# Editing a nanobody against a Burkholderiales lysozyme

The target is a lysozyme from Burkholderiales, or possibly one domain of it: MGGGTLAHTGPCTPEELRTPVTTTQVNAQLATRVRRAEVAVRRHVSGRQLTQLQFDELVSYAYNTGNTGALAVFRSANQSDDAGVVSHMNQRVWIHPRDDNGRRLAPVRSNGLVNRRRLESAPFQPQQRAQ

The starting binder is a nanobody, numbered sequentially along its chain: QVKLEESGGGLVQAGGSLRLSCAASGSTSSIEVMGWFRQAPGKEREFVADIFTDDGVTYYADSVKGRFTIYRDNYKNTVYLQMNSLKPEDTAVYYCNAFSVKREQHYWGQGTQVTVSS

Folding the sequences together gives this model.
């Protein structure tokens, strides 16, 4: 949780209160989906302590892959096998496009997912010095 | 403070079906997710399925997806696992689990045996 306090104070403006219900529904759905990922991390990685950054990145990963798609990473994290966390995360860099009939096509490596996995796994990488 | 009681286990032939039930009682208002784990002899306990109590969203392990369905009673703190197309590999003790984020606590049932004969 970064130290960001709003510089101004005051209630929402009338325009903010009139925000369309669809936007409010989308924000609520996004918050609920993030919360489910958070619950999954706490539930499945209860056998070790996580730094805040490690927790946040596991949540990011679970949100992206789905809670069940993250189970191998959760198992490694729960066993304090950080190398396993990094390895499993970096294997999930493929997308499976579909044709017009919904049939899965050959998987394609996504540079966006590669970059995302590098960020998500960073808190599990060993520090760059001998300790 | 939370008690979980499983039922519905037993012996069934391969290809058959069973329905497990898990009734939660006690201080259940903080339970955010309920579900099932299983443990076969000589193996580690593994996740099977869960359901979130607020919105009913479900998650399944790959090994059971398409064969098992988790659902809950809208009026009770009871969760069901419908198990279809059972295989000998599904033989295990099935444990109900509930998790409270507020209390940071797992609750476990005592387990119910499911045995699938070939």
């Amino acid at each position: 949780m970064g130290g960001g306090t709003l510089a101004h104070t005051g209630p929402c403006t009338p325009e903010e209160l009139r925000t369309p219900v669809t936007t409010t529904q989308v924000n609520a759905q996004l918050a609920t989906r993030v919360r489910r990922a958070e619950v999954a991390v706490r539930r499945h990685v209860s056998g070790r302590q996580l730094t805040q950054l490690q927790f946040d990145e596991l949540v990011s990963y679970a949100y992206n892959t789905g809670n069940t798609g993250a189970l191998a990473v959760f198992r490694s994290a729960n066993q304090s096998d950080d190398a396993g966390v990094v390895s499993h995360m970096n294997q999930r860099v493929w997308i499976h496009p579909r044709d017009d009939n919904g049939r899965r096509l050959a998987p394609v490596r996504s540079n966006g997912l590669v970059n995302r996995r590098r960020l998500e796994s960073a808190p599990f990488q060993p520090q760059q010095r001998a300790q | 403070q939370v008690k979980l009681e499983e039922s519905g286990g037993g012996l069934v032939q391969a290809g058959g079906s069973l329905r497990l039930s898990c009734a939660a009682s006690g201080s259940t208002s903080s339970i955010e997710v309920m579900g099932w784990f299983r443990q076969a002899p000589g193996k580690e306990r593994e996740f099977v399925a869960d359901i979130f109590t607020d919105d009913g969203v479900t998650y399944y392990a790959d090994s059971v997806k398409g064969r098992f369905t988790i659902y809950r009673d809208n009026y009770k703190n009871t969760v069901y696992l419908q198990m279809n197309s059972l295989k000998p590999e599904d033989t295990a003790v099935y444990y109900c689990n509930a998790f409270s984020v507020k209390r940071e606590q797992h609750y476990w049932g005592q387990g119910t045996q499911v045995t699938v004969s070939s």

All structures and binding effects described here are computed predictions, not measurements.

## 1. D55->S

What happens when D55, in the binder's CDR2 loop, becomes a small, neutral serine?

Result: The edit is predicted to be highly damaging. D55 forms a salt bridge with target R36, and the mutant cannot be placed reliably on the target. Losing that charge pair is a plausible cause. The starting design remains the parent sequence, the best so far and the basis for the next mutant.

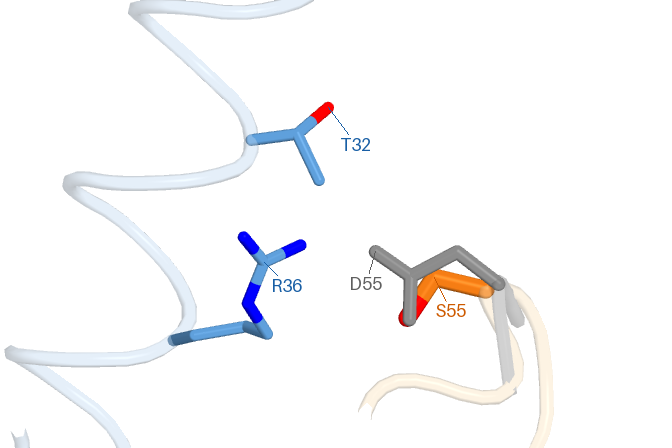
D55->S is overlaid on the parent pose near target T32 and R36, with the old side chain gray, the new one orange and target residues blue. In every panel, a dashed line is a polar contact in that particular model; the discussion ignores those that don't recur across predictions.

## 2. E32->F + G35->L + F52->G + N97->Q

How does the binder respond to edits across all three CDR loops?

Result: This mutant is far less likely to bind, by the model, and is dropped. In the parent sequence, E32 pairs with target R35, F52 rests against target R36 and V39, and G35 grazes target R43, to which N97 hydrogen-bonds. The mutant has no dependable pose, and no single edit can be blamed.

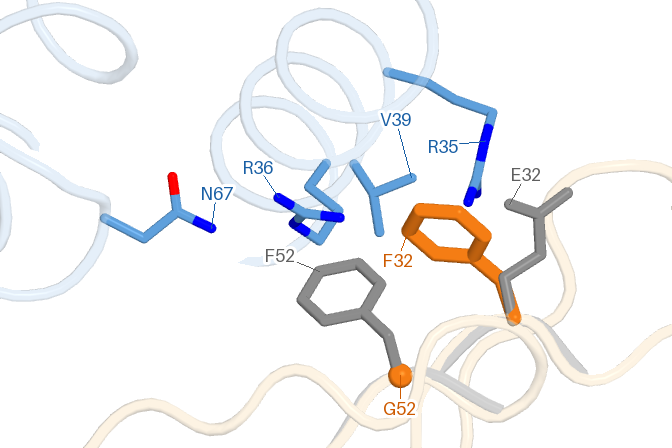
E32->F + F52->G is overlaid on the parent pose near target R35, R36, V39 and N67.

## 3. H106->N

What if a smaller amide replaces the histidine ring in CDR3?

Result: The modelled interface improves, and N106 enters the parent sequence. H106 lies against target R43 and hydrogen-bonds to its backbone. Asparagine keeps the bond without the packing, which suggests that the ring is dispensable, although the contacts do not explain the gain.

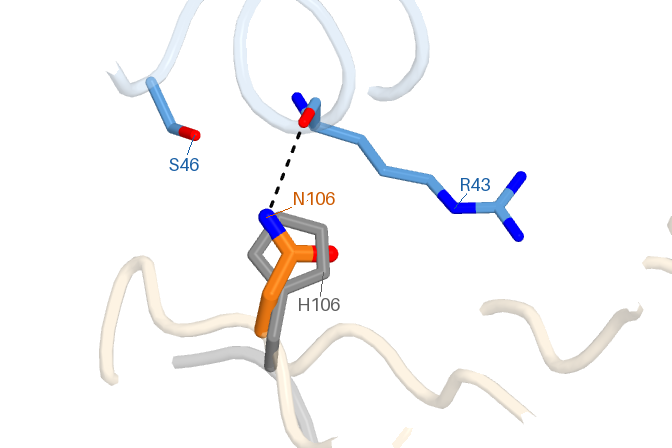
H106->N is shown beside target R43 and S46.

## 4. G35->N + F52->W + D55->E + N106->F

What comes of enlarging these four binder side chains together?

Result: The combination is predicted to destabilize the complex severely and is discarded. In the parent sequence, F52 and D55 meet target R36, while G35 and N106 lie by target R43. No convincing arrangement emerges for the mutant. Crowding may contribute, as may phenylalanine's lack of a hydrogen-bonding side chain.

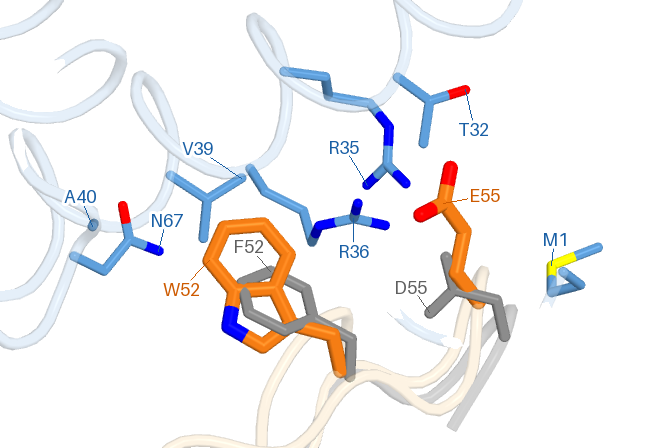
F52->W + D55->E is overlaid on the parent pose near target R35, R36, V39 and N67.

## 5. D50->Q + N97->D + F99->W + N106->Y

Suppose an acid moves from CDR2 to CDR3, which also gains larger rings: what follows?

Result: The edits are predicted to be very harmful and are not kept. All four original residues engage target R43: D50 by a salt bridge, N97 and N106 by hydrogen bonds, and F99 by packing. The mutant's placement is uncertain, but disrupting this cluster is a likely explanation.

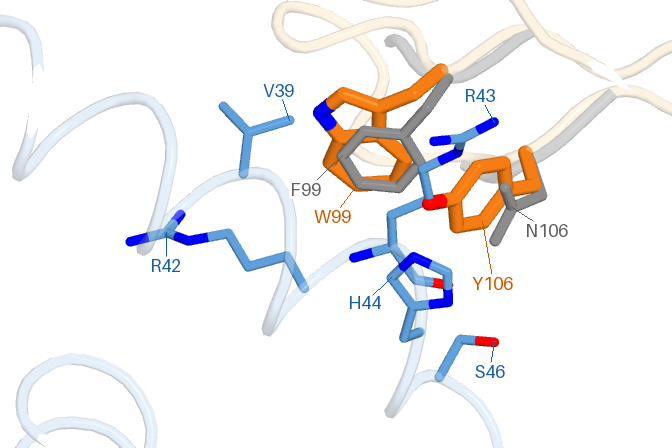
F99->W + N106->Y is overlaid on the parent pose near target V39, R42, R43 and S46.

## 6. F52->Y

Does adding a hydroxyl to this CDR2 ring matter?

Result: The edit is predicted to be harmless but brings no clear benefit, so the parent sequence stays. Tyrosine covers target R36 and V39 as phenylalanine does. Nearby, binder D54 gains a salt bridge to target R36 while binder V57 and Y59 stop packing against it, changes that may offset each other.

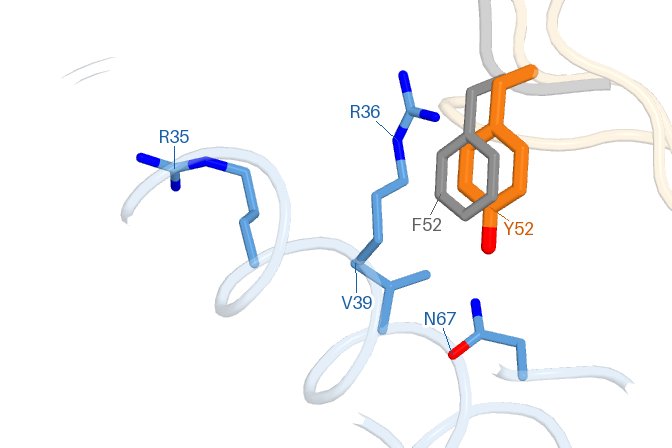
F52->Y is shown with target R35, R36, V39 and N67.

## 7. Y59->S

What is the effect of trimming a CDR2 tyrosine to serine?

Result: The edit is predicted to be helpful and is carried forward. Y59 leans on target R36, N67 and T68, whereas serine only brushes T68. Lost contact does not itself explain a gain; perhaps the bulky ring fits this polar patch poorly.

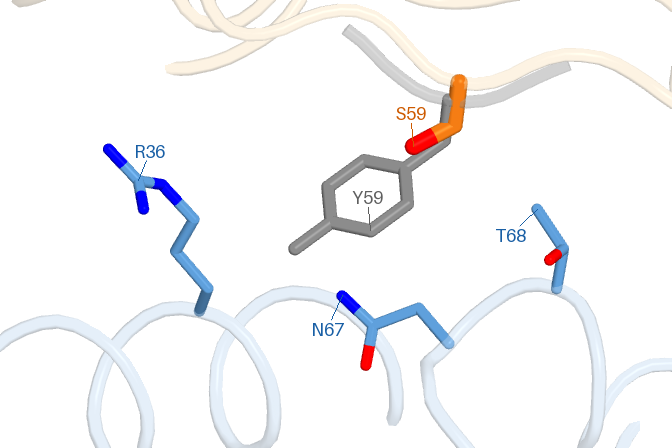
Y59->S is shown with target R36, N67 and T68.

## 8. M34->A

How does shortening a CDR1 methionine affect the complex?

Result: The modelled interface is about as good as before, and the parent sequence keeps M34. Both residues make only glancing contact with target R43, so this side chain probably contributes little there.

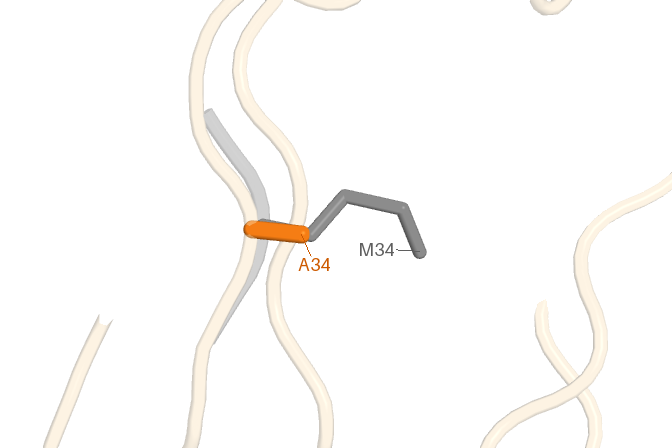
M34->A is shown with no target residue close enough to draw.

## 9. E32->R + F52->Y + S59->E + E104->R

What if acids in CDR1 and CDR3 become arginines while CDR2 gains a tyrosine and a glutamate?

Result: Together the edits are predicted to stabilize the complex, and all join the parent sequence. Y52 retains the packing on target R36 and V39 and adds hydrogen bonds to the R36 backbone and target N67. E59 reaches further than serine, touching and hydrogen-bonding to N67.

There are apparent costs. R32 gives up the salt bridge to target R35 and finds no stable partner, and R104 puts a positive charge beside target R42, formerly paired with E104. Binder D54 also loses its bridge to target R35, and binder V101 its packing on target V39. The CDR2 gains may outweigh these losses, but no edit can be credited alone.

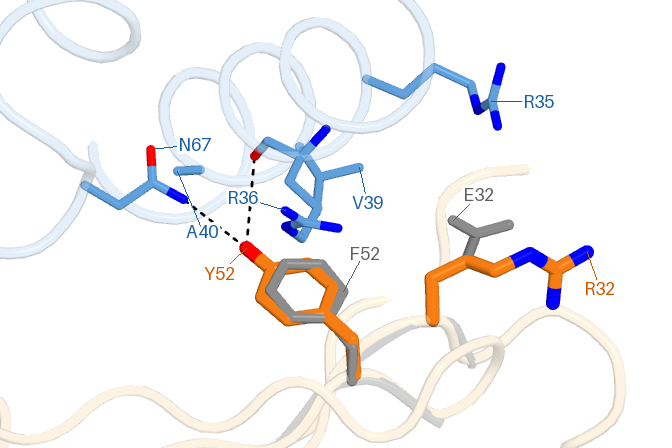
E32->R + F52->Y is shown with target R35, R36, V39 and N67.

## 10. Y52->D

With target R36 nearby, how does an acid compare with the ring at binder position 52?

Result: The modelled interface deteriorates, so Y52 stays. Aspartate forms a salt bridge with R36, and binder E59 gains contact with target T68, but tyrosine's packing and hydrogen bonds disappear. A ring spanning target R36 and the nonpolar V39 seems worth more than the added charge pair.

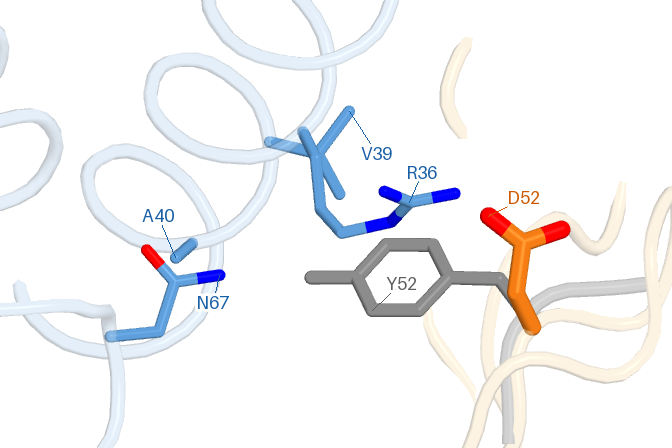
Y52->D is shown with target R36, V39, A40 and N67.

## 11. D50->E

What happens when this CDR2 acid keeps its charge but grows by one carbon?

Result: By the model, the mutant is much less likely to bind, and it is set aside. E50 still forms the salt bridge to target R43 but no longer packs against it, though binder N106 now does. Binder Y52 loses its bond to the target R36 backbone and its contact with V39, and binder E59 loses its bond to target N67. The longer acid may push CDR2 out of position.

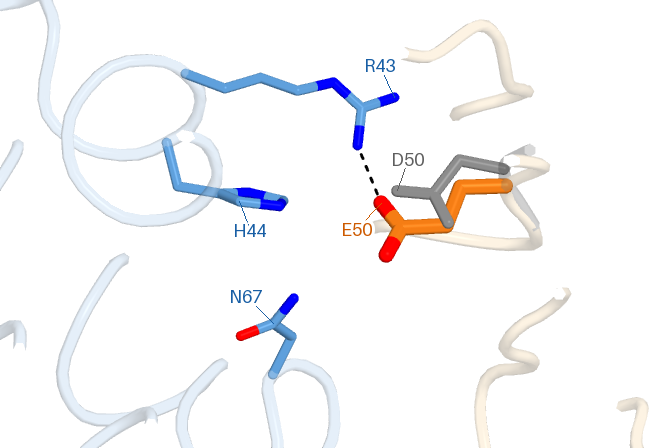
D50->E is shown with target R43, H44 and N67.

## 12. D50->W

How does a large aromatic side chain fare at the same position?

Result: Tryptophan is predicted to be severely damaging, and D50 is retained. The mutant settles into no trustworthy pose. Tryptophan cannot supply aspartate's salt bridge to target R43, and its bulk probably suits the site poorly, given that even glutamate is disfavored.

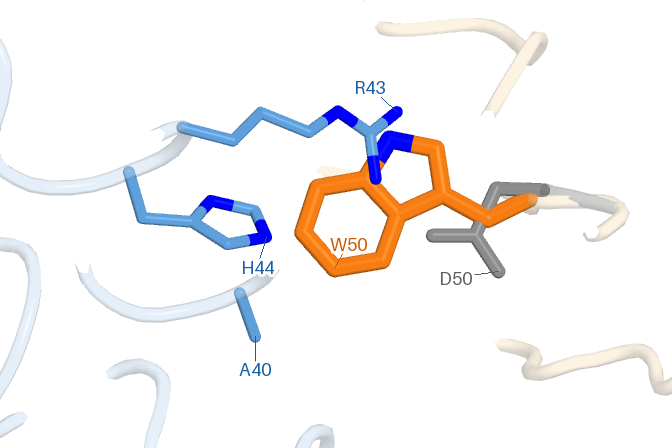
D50->W is overlaid on the parent pose near target A40, R43 and H44.

## 13. Y52->F + E59->Y + R104->E + N106->H

What follows from restoring the starting residues at these CDR2 and CDR3 positions?

Result: The modelled interface deteriorates sharply, leaving the parent sequence in place. Positions 52 and 59 lose their hydrogen bonds to target N67, and F52 lacks the bond to the target R36 backbone. Meanwhile Y59 hydrogen-bonds to target R36, E104 regains its salt bridge with target R42, and H106 again rests on target R43. These restored contacts apparently fail to compensate.

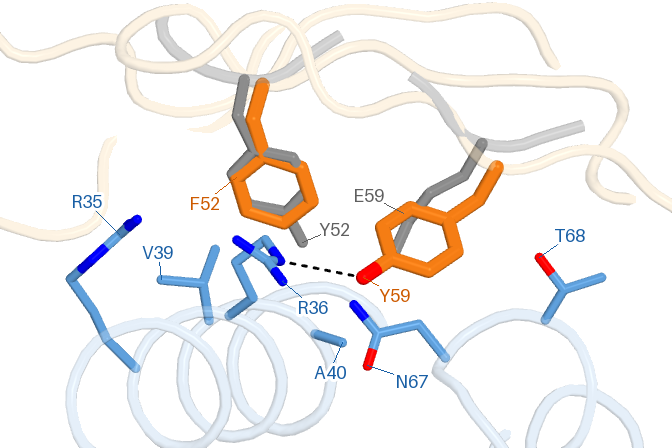
Y52->F + E59->Y is shown with target R36, V39, N67 and T68.

## 14. G35->P + D50->A + Y52->P + R104->S

What do prolines in CDR1 and CDR2 do when two charged binder residues also shrink?

Result: The set is predicted to be extremely harmful and is rejected. No reliable complex is obtained. The edits remove D50's charge from target R43 and Y52's ring from target R36 and V39, and proline may distort the backbone. Any relief from removing R104's charge near target R42 appears insufficient.

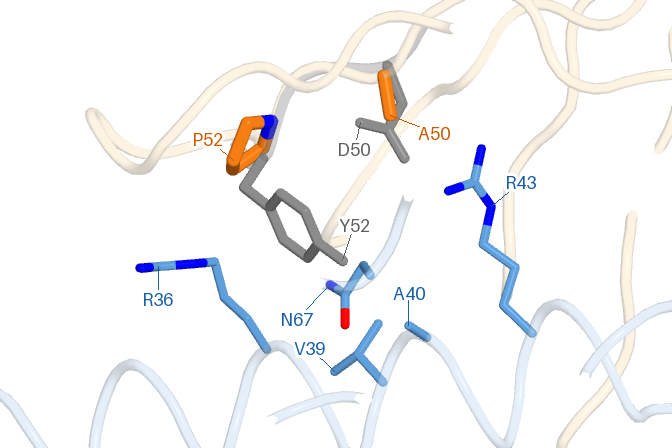
D50->A + Y52->P is overlaid on the parent pose near target R36, V39, R43 and N67.

## 15. R32->D + Y52->F + Q105->R + N106->H

What if F52 and H106 return alongside an acid in CDR1 and an arginine in CDR3?

Result: The combination is predicted to be tolerated, with no clear gain, and is not adopted. D32 makes a salt bridge to target R35, F52 keeps tyrosine's packing without its hydrogen bonds, and H106 adds packing on target R43. Position 105 has no lasting target contact either way.

Mutant 13 shares F52 and H106, so its decline may owe more to position 59 or 104. Compensation by the other edits here is also possible.

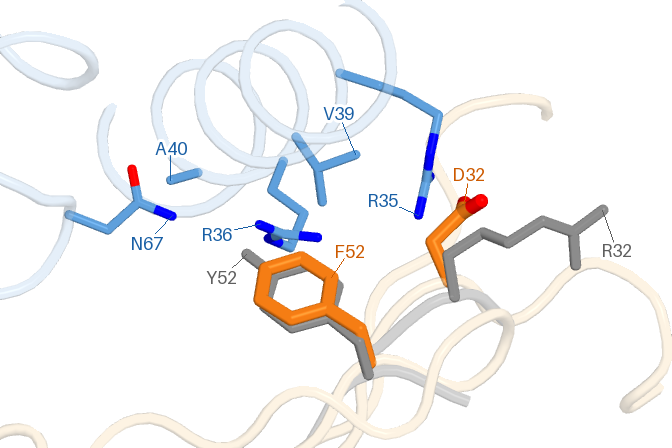
R32->D + Y52->F is shown with target R35, R36, V39 and N67.

## 16. V57->Y

Does replacing a CDR2 valine with tyrosine make a difference?

Result: The mutant is about as likely to bind as the parent sequence, by the model, and V57 stays. Either side chain lies against target R36, and the larger one finds no new partner.

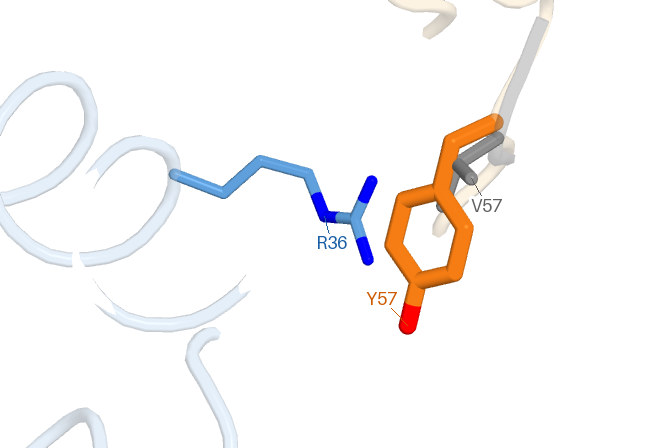
V57->Y is shown beside target R36.

## What the predictions favor

The best design overall is mutant 9, which carries E32->R + F52->Y + Y59->E + E104->R + H106->N relative to the start. It has a confidently modelled interface and is predicted to be far more likely to bind than the starting design.

Its sequence is: QVKLEESGGGLVQAGGSLRLSCAASGSTSSIRVMGWFRQAPGKEREFVADIYTDDGVTEYADSVKGRFTIYRDNYKNTVYLQMNSLKPEDTAVYYCNAFSVKRRQNYWGQGTQVTVSS

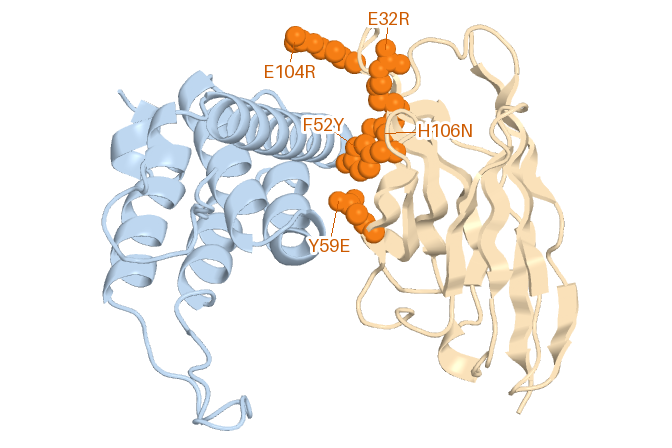
The whole final complex shows the target in pale blue and the binder in pale orange, with side chains that differ from the start as orange spheres.

The predictions favor a binder built around the target's helical arginines R43 and R36. Target R43 takes a short acid at binder position 50, packing from V33 and F99, and hydrogen bonds from the amides N97 and N106, the latter also reaching target S46. Target R36 takes the acid D55 and a tyrosine or phenylalanine at position 52 that also covers target V39.

Near target N67 and T68, serine is preferred to tyrosine at binder position 59, and the best design uses glutamate, introduced only in combination. Framework F37 and F47 lie against target H44, and framework E44 hydrogen-bonds to target Q79, though no mutant tests them.

The predictions argue against lengthening or replacing D50, exchanging D55 for serine, trading the ring at 52 for an acid, or enlarging several central residues together. Complementary charge is favored where the side chain also fits the space.